# Fitting a minibinder to a DinB-like protein

How does a small helical protein get a grip on a surface where charged side chains, oily patches and exposed loop backbone lie side by side? Covering the oily parts tends to pay, but every polar group buried along the way needs a partner to replace its water. That was the problem posed by our target, a DinB-like domain-containing protein from Bacillaceae.

Here was the target: MSEYLFTQLRFVRGNTLKLVEGLSEEQSQIIPDGFNNNIKWNLGHIYNILERNAFYFAKEDWVMPEVFPSLFNPGTKPENGQRMPVSLSEILELLENQIDRIENTFSGRLKEKTAEDYTTSQGLYMSTVEEFLSCNLYHEGMHLDRIKVLKKLNSTKVNQGTNH

And here was the starting binder, 88 residues long: SDEKERQMIRAYNALYYSKKFRQFMREFLKKYGDSGDSSDFSMDEFFKFAIKFVKDYFGEPLEGFSDEEIKELIMKFFRHIKNEEDDF

Predicted starting complex, target first:
């Protein structure tokens, strides 16, 4: 089953990118009432966690823009009205290239132990490349669903505000 | 952004990806964060201790930072750990 995991990762990432196809920078930054983040934050967060899970714990070269951890890591949130030093298109480009980089590095290596193990805050223990990568199927799916909710809320807001 | 802001970003990254710092923060929050009722401990004492710990453990990434700047960094990190439970 080792190589099927890359197919699954591509499937989930494809759904994420399709969901936000054509989304404007401004709409990606709306924080609806009752929420602590926006679509842009969820996209950056998806990138940060998979990049960490795939490359950081394996001690492989990773692509982590310097501002990304403080903007998108667990427990962070965007502030309404604050200028974001990263564009939506920059995040999307990183997301579009991430799975290829992962497959190129880890094809044939899924059973290897990583240099550092990790236990998530909810208690999931991971110590092999495939364990860290397969976690993204759940994690990206969770945030993809959040993006679906945010997108619907933002569309309702725009329709009510534009008086069609 | 100015050079101090970039230094703060780099310091945050160094702390965040440090296993020692994550363990320190979890242990400290377990011991003192939930027991805010302790009459012999305050948030001011927490920050004094945390600033000293950070300076002693991470020296070079924080070289040139004032205690106030280190406190700001710790407050940011503390807020992020508190909210971390929402992810998994």
């Amino acid at each position: 089953m080792s190589e099927y995991l890359f197919t699954q990762l591509r499937f989930v990432r494809g759904n994420t990118l399709k969901l936000v196809e054509g989304l404007s920078e401004e709409q990606s930054q709306i924080i609806p009432d009752g929420f602590n983040n926006n679509i842009k934050w969820n996209l950056g967060h998806i990138y940060n966690i998979l990049e960490r899970n795939a490359f950081y714990f394996a001690k492989e070269d990773w692509v982590m823009p310097e501002v990304f951890p403080s903007l998108f890591n667990p427990g962070t949130k965007p502030e309404n009205g604050q200028r974001m030093p990263v564009s939506l298109s920059e995040i999307l480009e990183l997301l579009e290239n991430q799975i290829d980089r992962i497959e190129n590095t880890f094809s044939g290596r899924l059973k290897e132990k990583t240099a550092e193990d990790y236990t998530t805050s909810q208690g999931l223990y991971m110590s092999t490349v495939e364990e860290f990568l397969s976690c993204n199927l759940y994690h990206e799916g969770m945030h993809l669903d959040r993006i679906k909710v945010l997108k619907k809320l933002n569309s309702t807001k725009v329709n009510q505000g534009t008086n069609h | 952004s100015d050079e101090k802001e970039r230094q703060m970003i780099r310091a945050y990254n160094a702390l965040y990806y440090s296993k020692k710092f994550r363990q320190f923060m979890r242990e400290f929050l377990k011991k003192y964060g939930d027991s805010g009722d302790s009459s012999d401990f305050s948030m001011d004492e927490f920050f004094k201790f945390a600033i000293k710990f950070v300076k002693d453990y991470f020296g070079e990434p924080l070289e040139g930072f004032s205690d106030e700047e280190i406190k700001e960094l710790i407050m940011k990190f503390f807020r992020h750990i508190k909210n971390e439970e929402d992810d998994f």

At each step, a script made one or more substitutions in the running best. Every structure and every effect on binding was a computed estimate, untested by experiment.

## Step 1: R6Y+Y16N+E85W+D87N

On binder helix 1, R6 had no steady partner and Y16 rested on target N73. On helix 4, E85's backbone hydrogen-bonded to target Q122, and D87 to target H45, H139 and H143.

With these substitutions in place, the target was predicted to be engaged about as well as before, so the starting design stayed.

N87 traded the histidines for target N37, W41, G75 and T76, while N16 hydrogen-bonded to target N73 and W85 leaned on Q122. Y6 found no partner. Gains and losses may have cancelled.

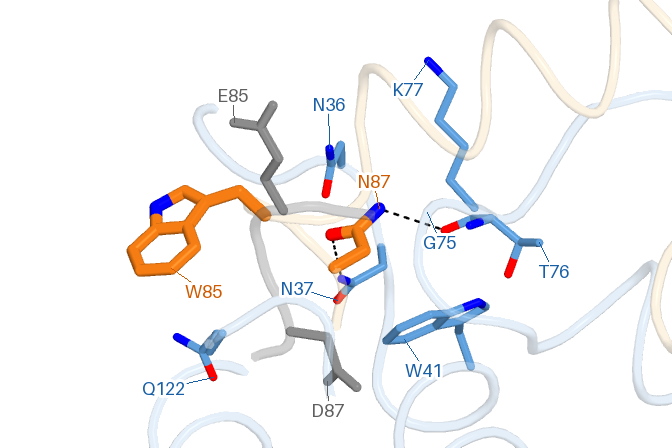
D87N and E85W near target N37, W41, G75 and Q122, with the old binder laid onto the new pose (old side chains gray, new ones orange, target residues blue). Only one of the repeated predictions is pictured each time, with dashes for its possible hydrogen bonds; some don't hold up in repeat predictions, and the text doesn't count them.

## Step 2: Y17I

Y17, on helix 1, lay against target R52, Y56, W62 and P69 and hydrogen-bonded to Y56 and N73.

Carrying Y17I, the binder was predicted to bind better, and it became the running best.

Isoleucine kept the packing against R52, Y56 and W62. Binder Y12 picked up a hydrogen bond to target N73, and binder Y16 reached P69. Perhaps the smaller side chain let its neighbors settle in.

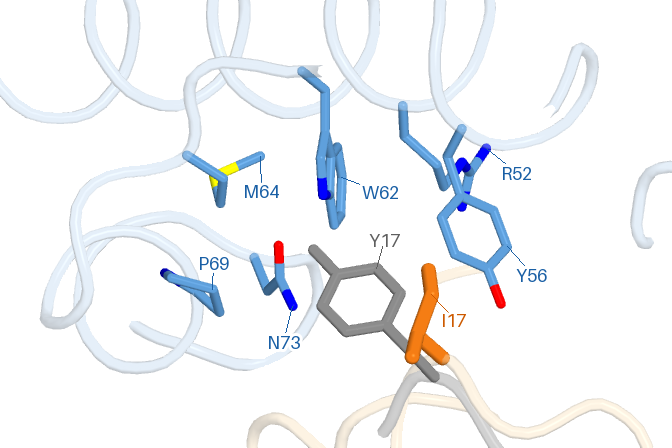
Y17I among target R52, Y56, W62, P69 and N73.

## Step 3: I9H+N13A+I17Y+F88Q

On helix 1, I9 touched target E66, N13 met E66 and P69, and I17 met R52, Y56 and W62. The binder's terminal F88 contacted target I49, T120, Q122, C135 and H139.

The binder with these substitutions was a stronger predicted hit and took over as the running best.

The pose shifted. H9 lay against target V67 and hydrogen-bonded to S70, A13 touched P69, Y17 regained N73, and Q88 rested on S121. Binder K19 also formed a salt bridge with target E116. This step alone could not apportion the credit.

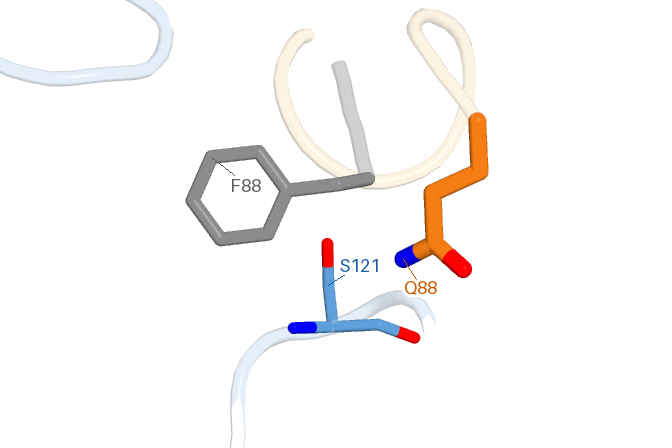
F88Q beside target S121, with the old binder laid onto the new pose.

## Step 4: Y57L

Y57, on helix 3, made no steady contact with the target.

The Y57L variant's predicted affinity sank below that of the running best, and it was set aside.

Leucine made no contact either, but binder Q88 lost its packing against target S121. The tyrosine may have supported the binder's own fold.

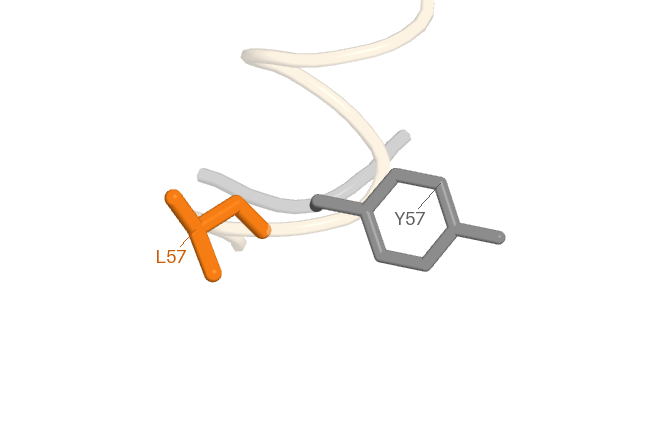
Y57L, with no target residue close enough to draw.

## Step 5: Y12D

The ring of Y12, on helix 1, covered target P69 and S70.

Y12D on the binder sent predicted binding far down against the running best.

No reliable pose emerged. Plausibly, a short, charged aspartate could not replace an aromatic ring against proline, and was costly to strip of water.

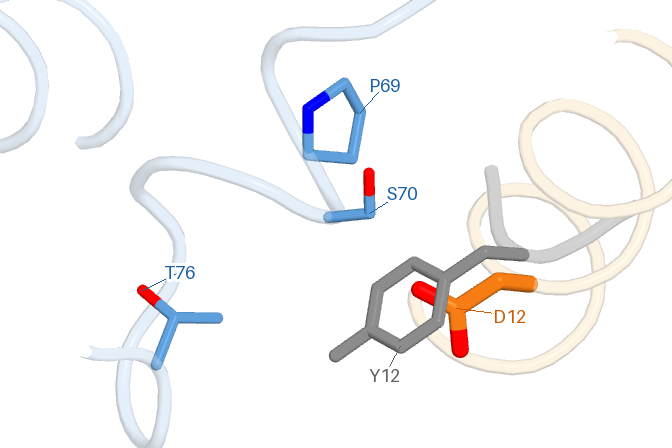
Y12D near target P69, S70 and T76.

## Step 6: H9G+Y16W+K19L

H9 held target V67 and S70, Y16 touched target N73, and K19, on helix 2, paired with target E116.

With these in place, the target was expected to be engaged far worse than by the running best.

The binder could not be placed with confidence. Glycine may have loosened the helix, tryptophan may have crowded its site, and leucine could form no salt bridge, but these effects were not separated.

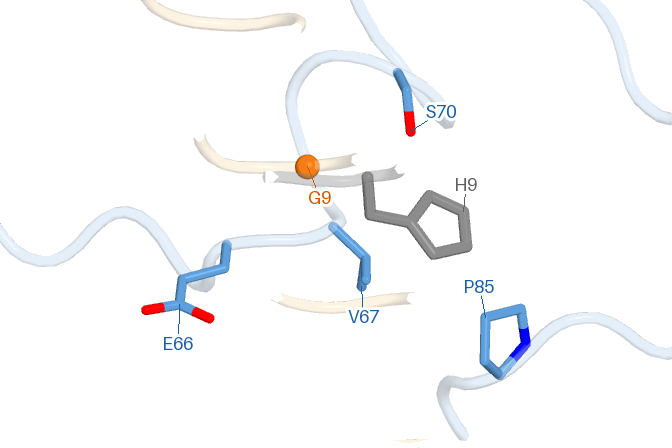
H9G near target E66, V67, S70 and P85.

## Step 7: D2V

D2, at the start of helix 1, had no lasting partner on the target.

Carrying D2V, the binder was predicted to bind much like the running best, which was retained.

Valine only grazed target R83, presumably too lightly to matter.

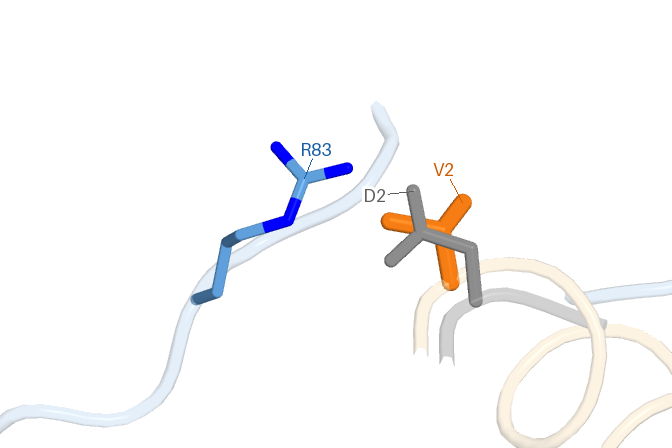
D2V beside target R83.

## Step 8: H9I

Here the starting isoleucine replaced H9, which had lain against target V67 and hydrogen-bonded to S70.

The binder with H9I was a far weaker predicted hit than the running best.

Isoleucine touched target E66 and V67 but could offer S70 no hydrogen bond. The pose moved, and binder K19 lost its bridge to target E116. This suggested that histidine helped fix the pose and had contributed to the gain in step 3.

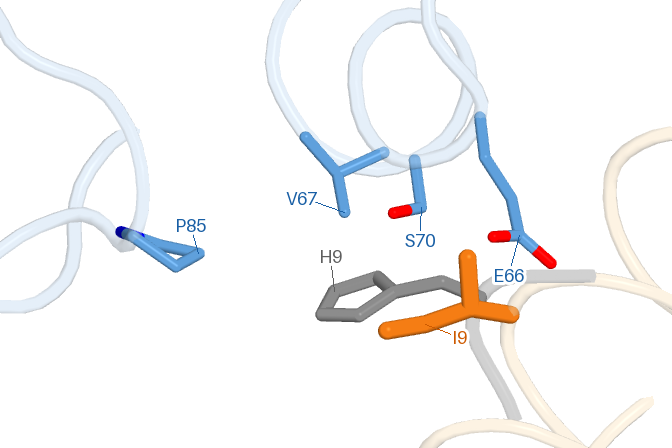
H9I near target E66, V67, S70 and P85.

## Step 9: Y12H+Y17L+K19R

Y12 covered target P69 and S70, Y17 contacted target Y56, W62, P69 and N73, and K19 bridged to target E116.

This variant's computed affinity fell far below that of the running best.

There was no trustworthy pose to inspect. Losing Y12 was a reasonable suspect after step 5, though the other substitutions could have contributed.

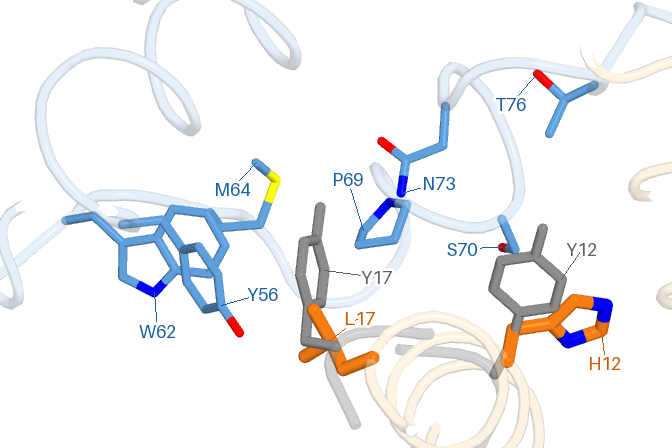
Y17L and Y12H near target Y56, W62, P69, S70 and N73, with the variant laid onto the earlier design's pose.

## Step 10: R10K+H80Q+N83T+E84Y

R10, on helix 1, formed a salt bridge with target E66. Helix 4 followed a target loop, with binder H80 on G75 and T76, N83 hydrogen-bonded to the G75 backbone, and E84 on P74.

These substitutions took modelled binding sharply down from the running best.

In a shifted pose, K10 touched E66 without the salt bridge, Q80 kept only G75, and T83 lost contact. Y84 added target S121 and a hydrogen bond to Y118, apparently too little to compensate.

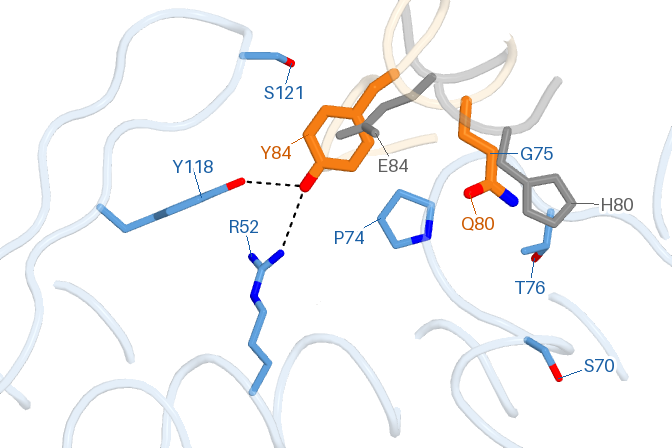
H80Q and E84Y near target P74, G75, T76, Y118 and S121.

## Step 11: D2N+R6M+H80D

On helix 1, D2 had no steady partner and R6 merely brushed target E66. H80 sat on target G75 and T76.

With these in place, the target was predicted to be engaged better, giving a new running best.

N2 grazed target R83, M6 settled on V67, and D80 stayed on G75 and T76. Binder K76 now hydrogen-bonded to the backbone of target S70. Methionine's oily contact and a closer approach of helix 4 were both plausible causes.

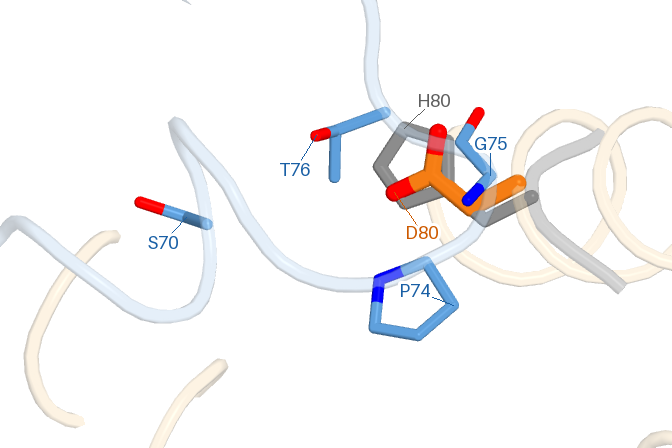
H80D near target S70, P74, G75 and T76.

## Step 12: F41Y+I81F+E84A

Neither F41, in a binder loop, nor I81, on helix 4, steadily touched the target. E84 lay against target P74.

Carrying these substitutions, the binder was expected to bind about like the running best, which stayed.

Y41 and F81 remained off the interface, and A84 still reached P74, hinting that this contact needed no charge.

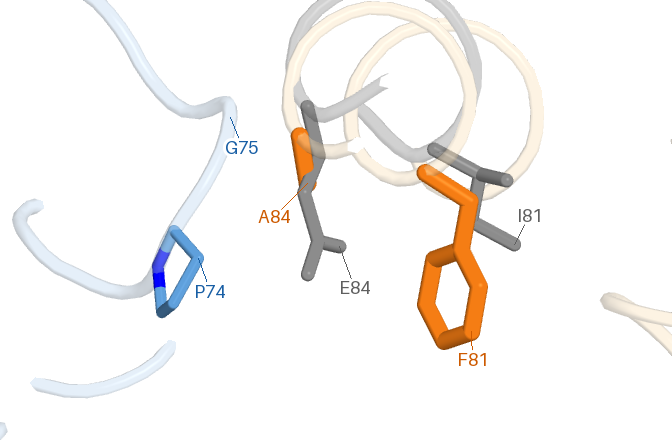
E84A and I81F near target P74 and G75.

## Step 13: Y57L

This substitution came up again in the newer running best, where Y57 still had no steady target partner.

The binder with Y57L was again a weaker predicted hit.

No contacts changed, so the interface offered no explanation.

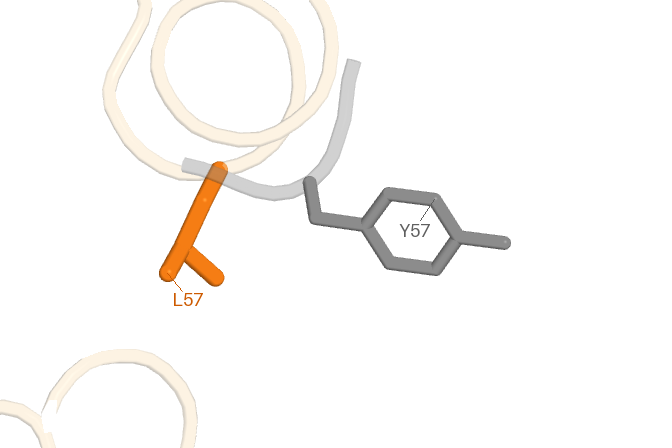
Y57L, with no target residue near enough to show.

## Step 14: D80E

D80, which rested on target G75 and T76, was lengthened by one methylene group.

The D80E variant's predicted affinity dropped below that of the running best.

Glutamate kept those partners and binder M6 gained target E66, but binder E5 lost a salt bridge to target R83, and Q88 a hydrogen bond to target S121. With charge unchanged, the extra length may have nudged the binder out of position.

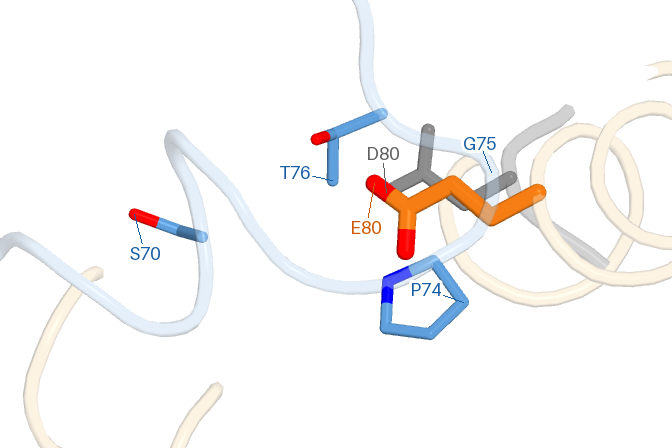
D80E near target S70, P74, G75 and T76.

## Step 15: A50G

A50, on helix 3, had no steady contact with the target.

A50G on the binder left predicted binding roughly flat, and the running best stood.

Glycine made no contact either, and the helix seemingly tolerated it.

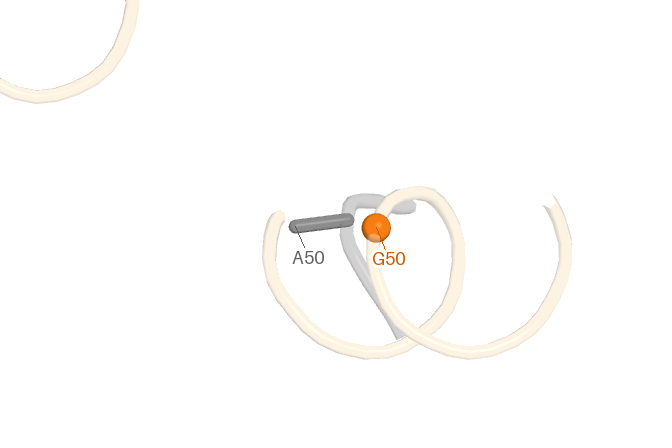
A50G, with no target residue close enough to appear.

## Step 16: M6L+H9I+F47L+E60D

M6 and H9 shared target V67, and H9 also bonded to S70. Binder F47, on helix 3, and E60, in a loop, lay off the interface.

With these in place, the target was predicted to be engaged far worse than by the running best.

No dependable pose was found. H9I had been very costly alone and might have sufficed here.

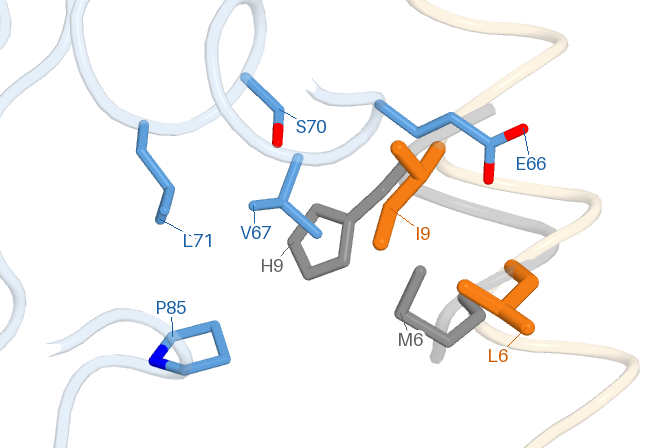
H9I and M6L near target E66, V67, S70, L71 and P85.

## Step 17: H9F+Y12R+Y17I+D80Y

H9 held target V67 and S70, Y12 covered P69 and S70, and Y17 met Y56, W62, P69 and N73. Binder D80 rested on target G75 and T76.

Carrying these substitutions, the binder was predicted to bind far worse than the running best.

Its placement was uncertain. Earlier single substitutions pointed to the loss of H9 and Y12, and perhaps to bulk at position 80. Y17I, once helpful, did not rescue the combination.

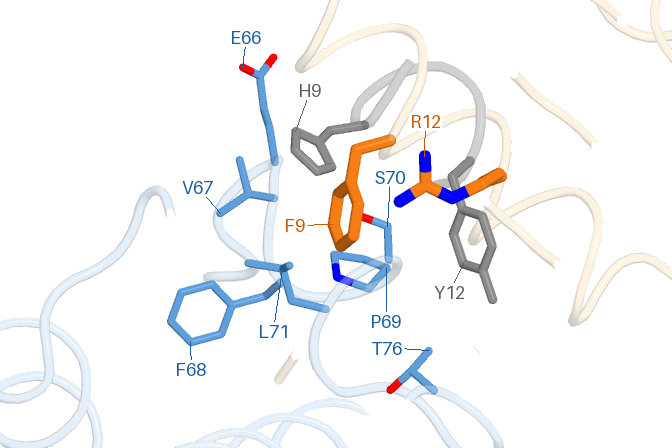
H9F and Y12R near target V67, P69 and S70, with the variant laid onto the earlier design's pose.

## What this target wanted

The overall best came from step 11, with a confidently modelled interface and far better predicted binding than the start. It carried D2N+R6M+I9H+N13A+H80D+F88Q, position 17 having returned to tyrosine.

Its sequence was: SNEKEMQMHRAYAALYYSKKFRQFMREFLKKYGDSGDSSDFSMDEFFKFAIKFVKDYFGEPLEGFSDEEIKELIMKFFRDIKNEEDDQ

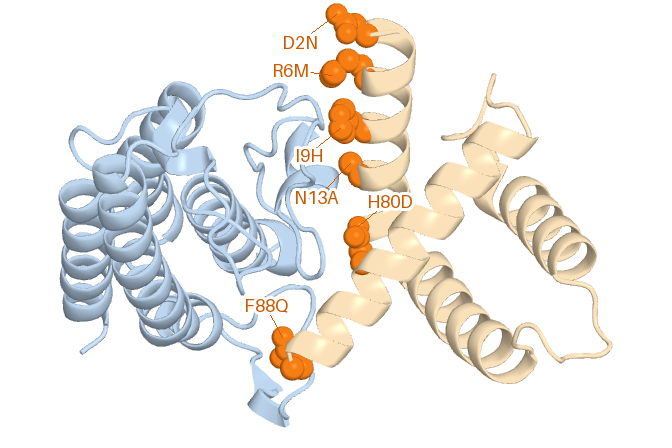
The final complex, with the target pale blue, the binder pale orange, and side chains that differ from the start as orange spheres.

So what did the predictions favor? Above all, they favored binder helix 1 lying along target E66 to N73, with histidine at 9 to touch V67 and hydrogen-bond to S70, and tyrosine at 12 to cover P69. Position 17 took a side chain able to pack against target Y56 and W62, with isoleucine preferred in the early pose and tyrosine serving in the later one. Methionine at 6, alanine at 13, and salt bridges from R10 and K19 to target E66 and E116 belonged to the favored design, though none was tested alone.

On helix 4, the predictions preferred a short aspartate to glutamate at 80, against target G75 and T76, alongside hydrogen bonds from binder K76 and N83 to the target's backbone. They tolerated the substitutions tried at 2, 41, 50 and 81. They argued against a purely oily isoleucine at 9, a short, charged side chain at 12, extra length at 80, and leucine in place of Y57, even though that tyrosine had no steady contact with the target.